# Mutations in an antibody Fv against a Planctomycetota carrier domain

The target was the carrier domain-containing protein from Planctomycetota bacterium.

Target sequence (residues cited without a prefix): MDVNDKDVREVFTEELGISEDQIVATLEYNTISEWDSIAHMRLIAALENKFDIMIDVDDVIEMSTFAIACDTVKKYVSEN

Starting Fv (heavy chain H: and light chain L:, each numbered sequentially): VH: QVQLVQSGAEVRKPGASTKVSCKASGYAGPFDFIHWVRQAPGQGLEWMGIIDRDNGDTTYAQKLQGRVTMTRDTSTSTVYMELSSLRSEDTAVYYCARFYFLPGRARQVNSYWGQGTLVTVSS VL: QSVLTQPSSVSGTPGQRVTISCSGSSSNIGAFGVNWYQQLPGTAPKLLIYGNNRRPSGVPDRFSGSKSGTSASLAISGLQSEDEADYYCAAIDSSTFSGVFGGGTKLTVL

In silico complex, binder last:
Amino acid sequence: MDVNDKDVREVFTEELGISEDQIVATLEYNTISEWDSIAHMRLIAALENKFDIMIDVDDVIEMSTFAIACDTVKKYVSEN
Amino acid sequence: QVQLVQSGAEVRKPGASTKVSCKASGYAGPFDFIHWVRQAPGQGLEWMGIIDRDNGDTTYAQKLQGRVTMTRDTSTSTVYMELSSLRSEDTAVYYCARFYFLPGRARQVNSYWGQGTLVTVSS
Amino acid sequence: QSVLTQPSSVSGTPGQRVTISCSGSSSNIGAFGVNWYQQLPGTAPKLLIYGNNRRPSGVPDRFSGSKSGTSASLAISGLQSEDEADYYCAAIDSSTFSGVFGGGTKLTVL
């Protein structure tokens, strides 16, 4: 398994414009202004491109925290 | 299944506004984005902006900031693109579309485009 | 001036393989990947390739895409007369949160 939380955190830092220290496991969609619906779509596109995966719409909707984002990426990479 | 149906062609004078509608039937849910793209005669595609149909979040192309407004009416499943202070170079076919920025599975990754709306700006 | 650079035209004969290049940057193709659209005369564009190299249902496998760093390529093998169209690459640009299109490439089938 080559995916670790550091790789996902890097995408969050770049796409949301927030510091790595802010990206705790419970960081949640739509609770900070940097993570709104359009930013969520950029985040998904960046994750899909970085890991060469395609995340199903149900999992996009349910990817509401950093911890869930990490788990989702790991799931799709392992199913690759 | 998924259809985007746009309002009809328009002729406008310079300085006026135009408001093009796009009714998006079929699948809808969270992160349901509509893009607007225009194409002047004999020219390439130009991205104008995006609207989230659920909450109304928008982002516009920098070139069009201050002249473009995108809105939605959830009760009619319709989005609108309004372009003000029209110039002759705004003559184009205007498309609404769902394309590659949408989240989803392979069966929902296809792009869906409206039929296009010709807006002619002439005096 | 397109943020994504494409050749203005390419040509080929039936049965040949042609490629169309798309040059971008780390803030667009590098970060988000690339899509390709086909536009037949008088019609709305049609998605041909998404996520760099994936084909939607109904697109023949003679269409393929690839990405290397900040550049992308669309390849059409077994060229057919109906492939004569305009082709656009497209990406998200993270610095402006905007979609961007390449300037388009006219493919002529000789």

All structures and effects on binding were computed rather than measured.

## 1. H:Phe33, L:Ile29 and L:Gly33

The mutant H:Phe33→Leu, L:Ile29→Tyr and L:Gly33→Thr had far lower predicted affinity than the starting design, which remained the running best. H:Phe33 had packed against target Ser37, Ile38 and Met41, while both light-chain residues had grazed Asn49. The mutant could not be placed reliably. Losing the aromatic ring or crowding CDR-L1 may have been responsible.

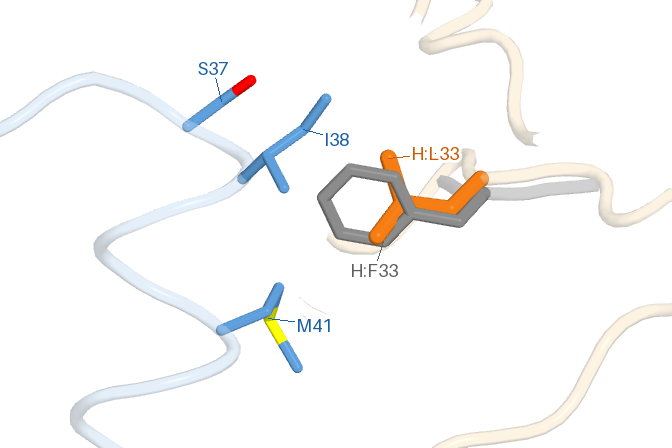
H:Phe33→Leu overlaid on the earlier pose near Ser37, Ile38 and Met41, with the old side chain gray, the new one orange and target residues blue. Here and below, any dashes link polar atoms that lie close in one sampled model; the text counts only contacts that most of the models share.

## 2. H:Tyr27, H:Ala106 and L:Asn53

Together, H:Tyr27→Val, H:Ala106→Val and L:Asn53→Thr were expected to hurt binding greatly and were discarded. None of the original residues had touched the target consistently, so contacts did not explain why the modelled complex became uncertain.

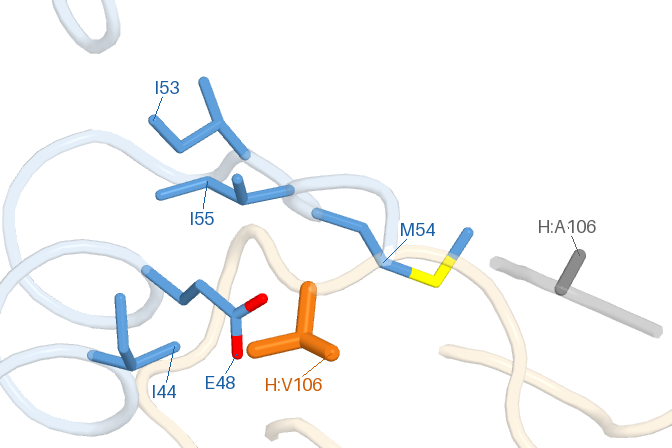
H:Ala106→Val overlaid on the earlier pose, with target Ile44, Glu48 and Met54.

## 3. H:Pro30, H:Phe31 and H:Asp57

With H:Pro30→Ile, H:Phe31→Asn and H:Asp57→Gly, the Fv was predicted to bind far worse. H:Pro30 had rested on target Ile61, and H:Phe31 against Tyr29, Ser37, His40, Met41, Val60 and Ile61. H:Asp57 had hydrogen-bonded to Ser37. No dependable binding mode emerged, plausibly because both hydrophobic packing and a polar anchor were removed.

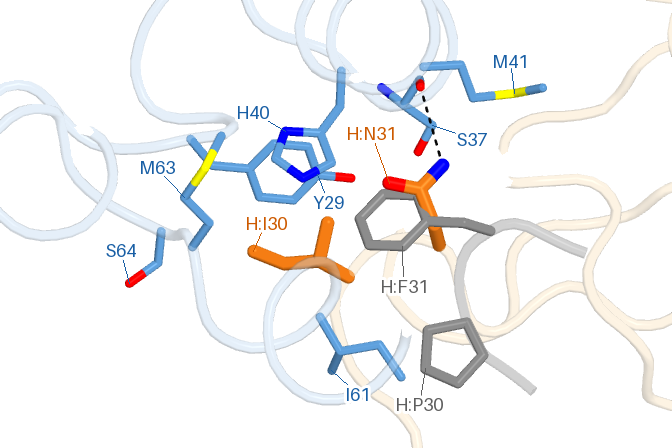
H:Phe31→Asn and H:Pro30→Ile, with target Tyr29, His40, Met41 and Ile61.

## 4. H:Asp52, H:Asp57 and L:Phe97

Predicted affinity was far lower after H:Asp52→Gln, H:Asp57→Tyr and L:Phe97→Tyr. Both aspartates had hydrogen-bonded to target Ser37, and L:Phe97 had lain against Arg42. The mutant's position was unresolved. Any relief of repulsion between H:Asp57 and target Asp36 was apparently outweighed, perhaps by a poor fit of larger side chains around Ser37.

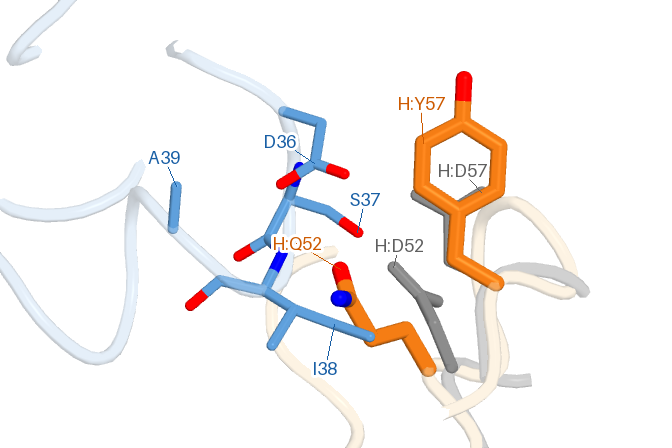
H:Asp57→Tyr and H:Asp52→Gln overlaid on the earlier pose, with target Asp36, Ser37 and Ile38.

## 5. H:Leu102

H:Leu102→Ser raised predicted affinity and gave a new running best. Leucine had only brushed target Met41, and serine made no consistent contact. Elsewhere in CDR-H3, H:Arg107 gained a hydrogen bond to the Ile55 backbone, while H:Arg105 lost its salt bridge to Asp56. Replacing a poorly packed hydrophobic group with a small polar one may have let the loop settle better.

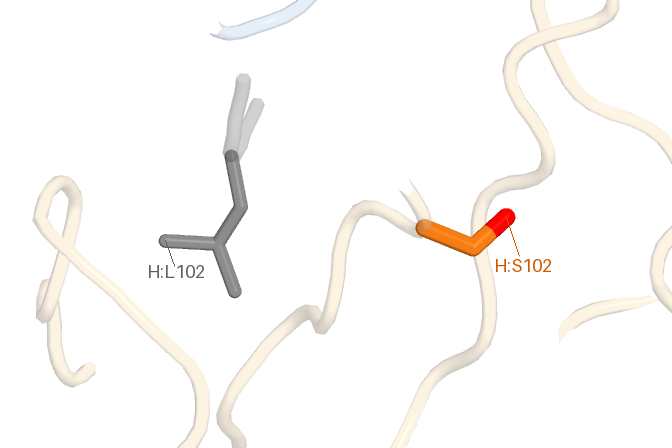
H:Leu102→Ser, with the old binder overlaid on the new pose and no target residue near enough to draw.

## 6. L:Ile29

L:Ile29→Pro was expected to hurt binding relative to the new running best. A marginal contact with target Asn49 disappeared and the Fv shifted. L:Ala31 gained packing on Ala45 and L:Phe32 on Met41, but the heavy chain lost contacts with Ile38, Val57 and Val60. Proline may have reshaped CDR-L1, with effects across the interface.

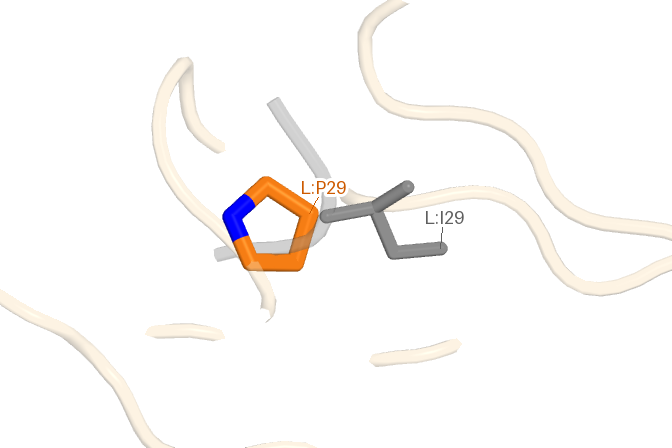
L:Ile29→Pro, with the old binder overlaid on the new pose and no target residue within drawing range.

## 7. L:Asn52

The L:Asn52→Tyr mutant was predicted to bind worse. Asparagine had hydrogen-bonded to target Asn49, whereas tyrosine only skimmed target Asp52, and H:Phe101 lost its packing on Val57. The ring seemingly offered little in exchange for the short amide's hydrogen bond.

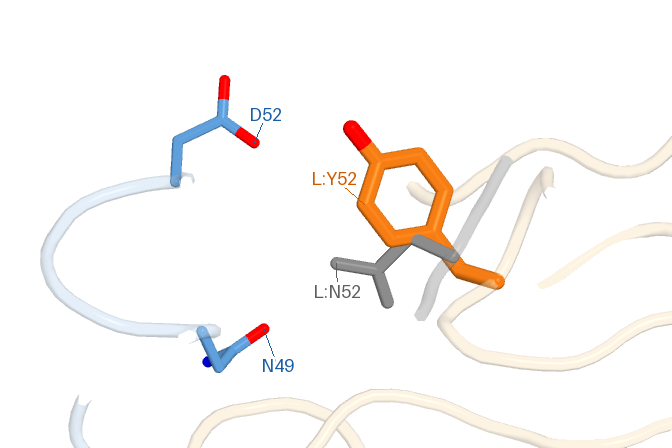
L:Asn52→Tyr, with target Asn49 and Asp52.

## 8. H:Asp52

H:Asp52→Pro lowered predicted affinity sharply. It removed a carboxylate that had accepted a hydrogen bond from target Ser37, and no reliable complex was obtained. Proline also restricts the backbone, so distortion of CDR-H2 may have contributed.

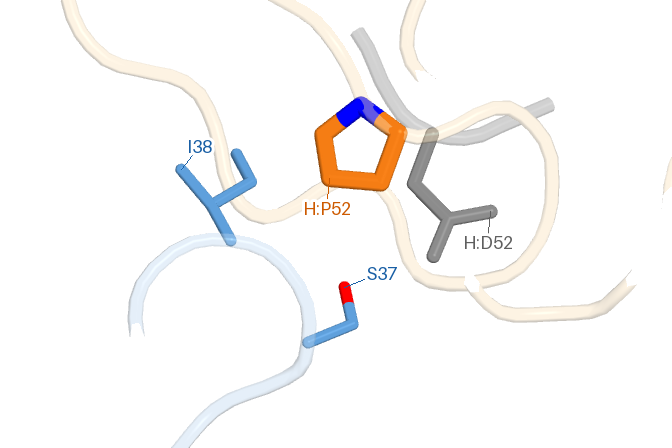
H:Asp52→Pro overlaid on the earlier pose, with target Ser37 and Ile38.

## 9. H:Pro30, H:Asp57 and L:Phe32

The mutant combining H:Pro30→Tyr, H:Asp57→Met and L:Phe32→Asn was predicted to bind far worse. L:Phe32 had covered target Glu15, Arg42, Ala45 and Ala46, H:Pro30 had met Ile61, and H:Asp57 had hydrogen-bonded to the side chain and backbone of Ser37. The new arrangement was uncertain. A small amide would probably cover the alanines poorly, but its effect was not isolated.

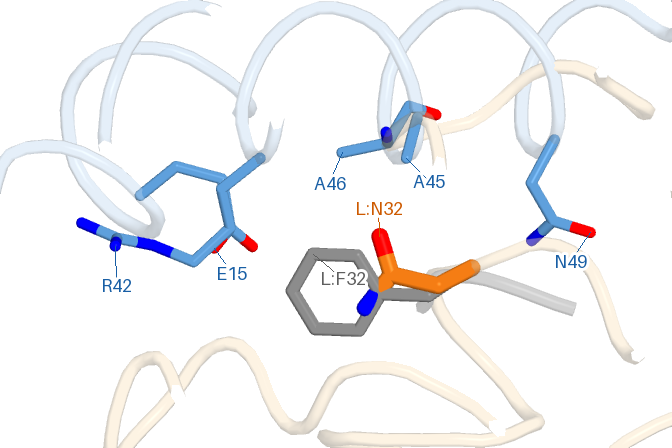
L:Phe32→Asn overlaid on the earlier pose, with target Glu15, Arg42, Ala45 and Ala46.

## 10. H:Phe31

H:Phe31→Thr was expected to hurt binding severely. In the running best, the ring had packed against target His40, Met41, Val60 and Ile61, and without it the Fv had no well-defined placement. Threonine was probably too short and polar for this largely hydrophobic patch.

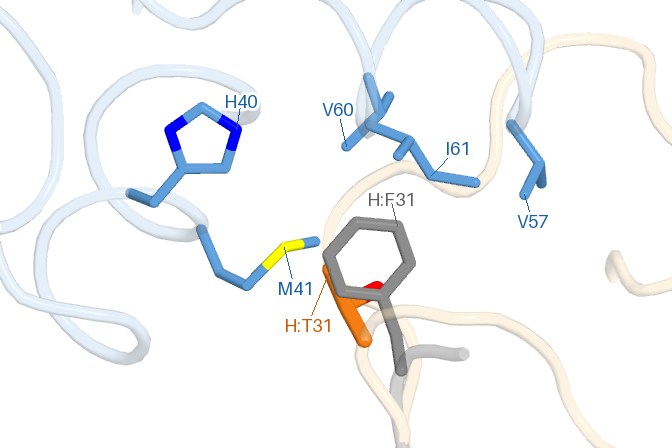
H:Phe31→Thr, with target His40, Met41, Val60 and Ile61.

## 11. H:Thr58, H:Gln108 and L:Ile92

Predicted affinity was higher with H:Thr58→Lys, H:Gln108→Glu and L:Ile92→Tyr, and all three were carried forward. L:Tyr92 kept isoleucine's packing on target Arg42 and also reached Ala45. H:Lys58 only grazed Ile38, as threonine had, and H:Glu108, like glutamine, lacked a consistent contact. Elsewhere, H:Phe31 lost its packing on Val60, and the hydrogen bonds from H:Arg107 to Ile55 and L:Asn52 to Asn49 disappeared. Tyrosine's broader surface was a plausible contributor, but no single mutation could be credited.

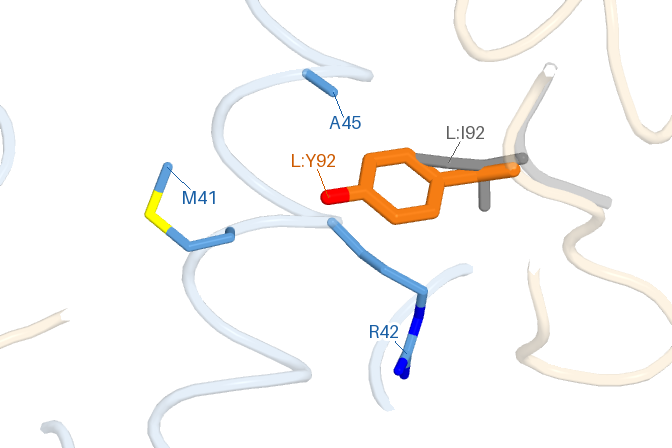
L:Ile92→Tyr, with target Met41, Arg42 and Ala45.

## 12. H:Ser102

H:Ser102→Trp gave lower predicted affinity than the running best. Unlike serine, tryptophan packed against target Met41, but H:Thr59 lost its packing on Ile38 and L:Tyr92 on Ala45. Bulk here appeared to cost more than it added, consistent with the earlier preference for serine over leucine.

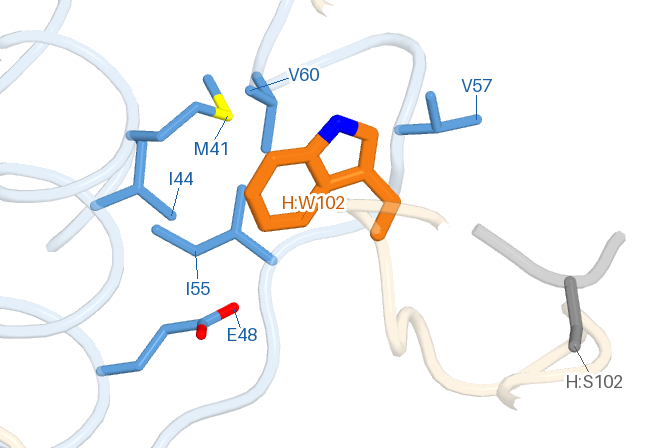
H:Ser102→Trp, with the old binder overlaid on the new pose near target Met41, Ile44 and Glu48.

## 13. H:Arg105

The H:Arg105→Tyr mutant was predicted to bind far better and became the running best. Arginine had made only glancing contact with target Asp56 and Tyr76, whereas tyrosine lay against Met41, Val57 and Val60. H:Phe31 regained Val60 and H:Pro103 gained packing on Glu48 and Met54, although H:Thr59 lost Ile38. An aromatic ring probably suited this nonpolar surface better than a flexible, charged side chain.

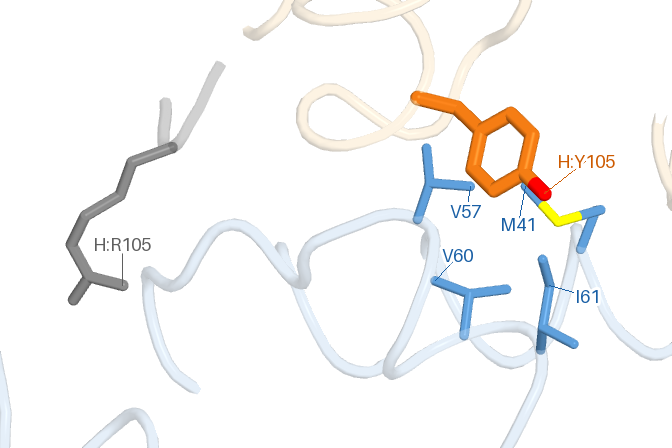
H:Arg105→Tyr, with the old binder overlaid on the new pose near target Met41, Val57 and Val60.

## 14. H:Ser102

After H:Ser102→Gly, predicted affinity was far lower. In the running best, serine had come to pack on target Ala45 and hydrogen-bond to Glu48, while glycine merely brushed Met41. H:Tyr105 picked up Ile44 and a hydrogen bond to Glu48, but H:Phe31 lost Val60 and H:Ile50 lost Ile38. The missing hydroxyl and greater loop flexibility may both have mattered, so small size alone did not suffice.

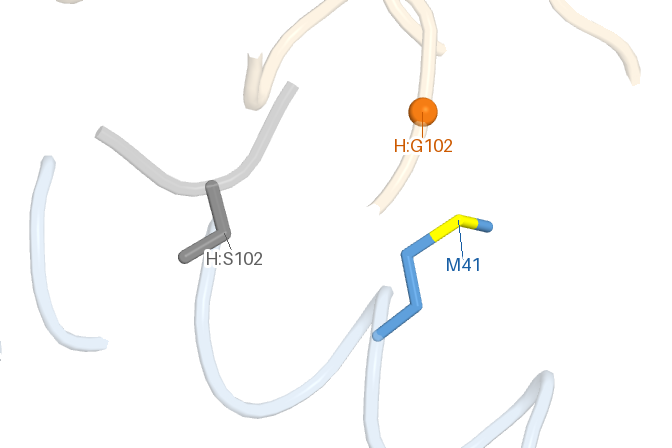
H:Ser102→Gly, with the old binder overlaid on the new pose near target Met41.

## 15. H:Gly104

H:Gly104→Pro was expected to hurt binding greatly and was not kept. The glycine backbone had hydrogen-bonded to target Glu48, whereas proline made no lasting contact. The Fv moved, and H:Ser102 and H:Pro103 also lost Glu48, while the light chain gained contacts with Asn49 and Met54. Proline's rigid ring and lack of a backbone NH probably disrupted the loop's fit around this carboxylate.

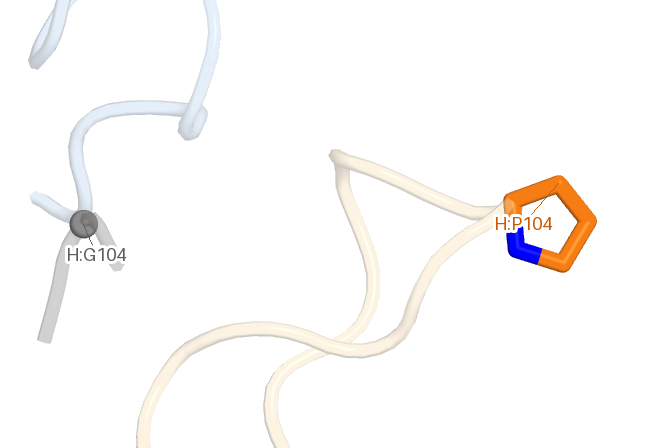
H:Gly104→Pro, with the old binder overlaid on the new pose and no target residue close enough to show.

## Final design and target preferences

The best design was mutant 13, which carried H:Thr58→Lys, H:Leu102→Ser, H:Arg105→Tyr, H:Gln108→Glu and L:Ile92→Tyr. Its interface was modelled with confidence, and its predicted affinity was far higher than that of the starting Fv.

Final sequence: VH: QVQLVQSGAEVRKPGASTKVSCKASGYAGPFDFIHWVRQAPGQGLEWMGIIDRDNGDKTYAQKLQGRVTMTRDTSTSTVYMELSSLRSEDTAVYYCARFYFSPGYAREVNSYWGQGTLVTVSS VL: QSVLTQPSSVSGTPGQRVTISCSGSSSNIGAFGVNWYQQLPGTAPKLLIYGNNRRPSGVPDRFSGSKSGTSASLAISGLQSEDEADYYCAAYDSSTFSGVFGGGTKLTVL

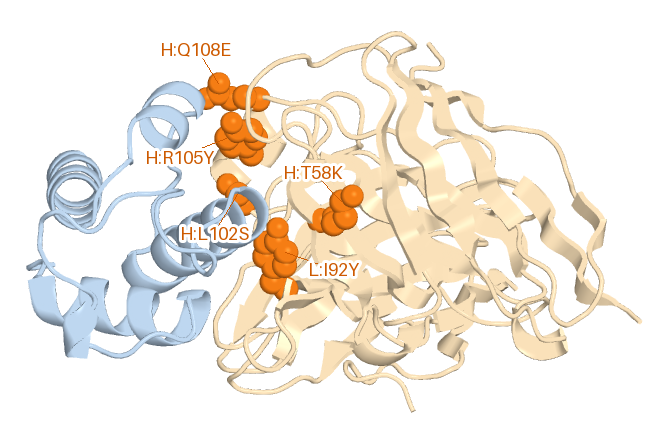
The final complex, with the target pale blue, the binder pale orange and side chains that differ from the start as orange spheres.

The predictions favored aromatic side chains on the target's hydrophobic surface around Met41, Val57, Val60 and Ile61, with single mutations supporting both H:Phe31 and H:Tyr105. Further rings covered Ile38 (H:Phe33) and the region of Arg42 and Ala45 (L:Phe32, L:Tyr92 and L:Phe97), although these positions were changed only in combination.

Around this core, the predictions favored compact hydrogen-bonding residues: H:Asp52 and, less certainly, H:Asp57 at target Ser37, and H:Ser102 and the H:Gly104 backbone at Glu48. They disfavored shrinking H:Phe31, replacing H:Ser102 with a bulky residue or glycine, exchanging L:Asn52 for tyrosine, and putting proline in place of H:Asp52, H:Gly104 or L:Ile29.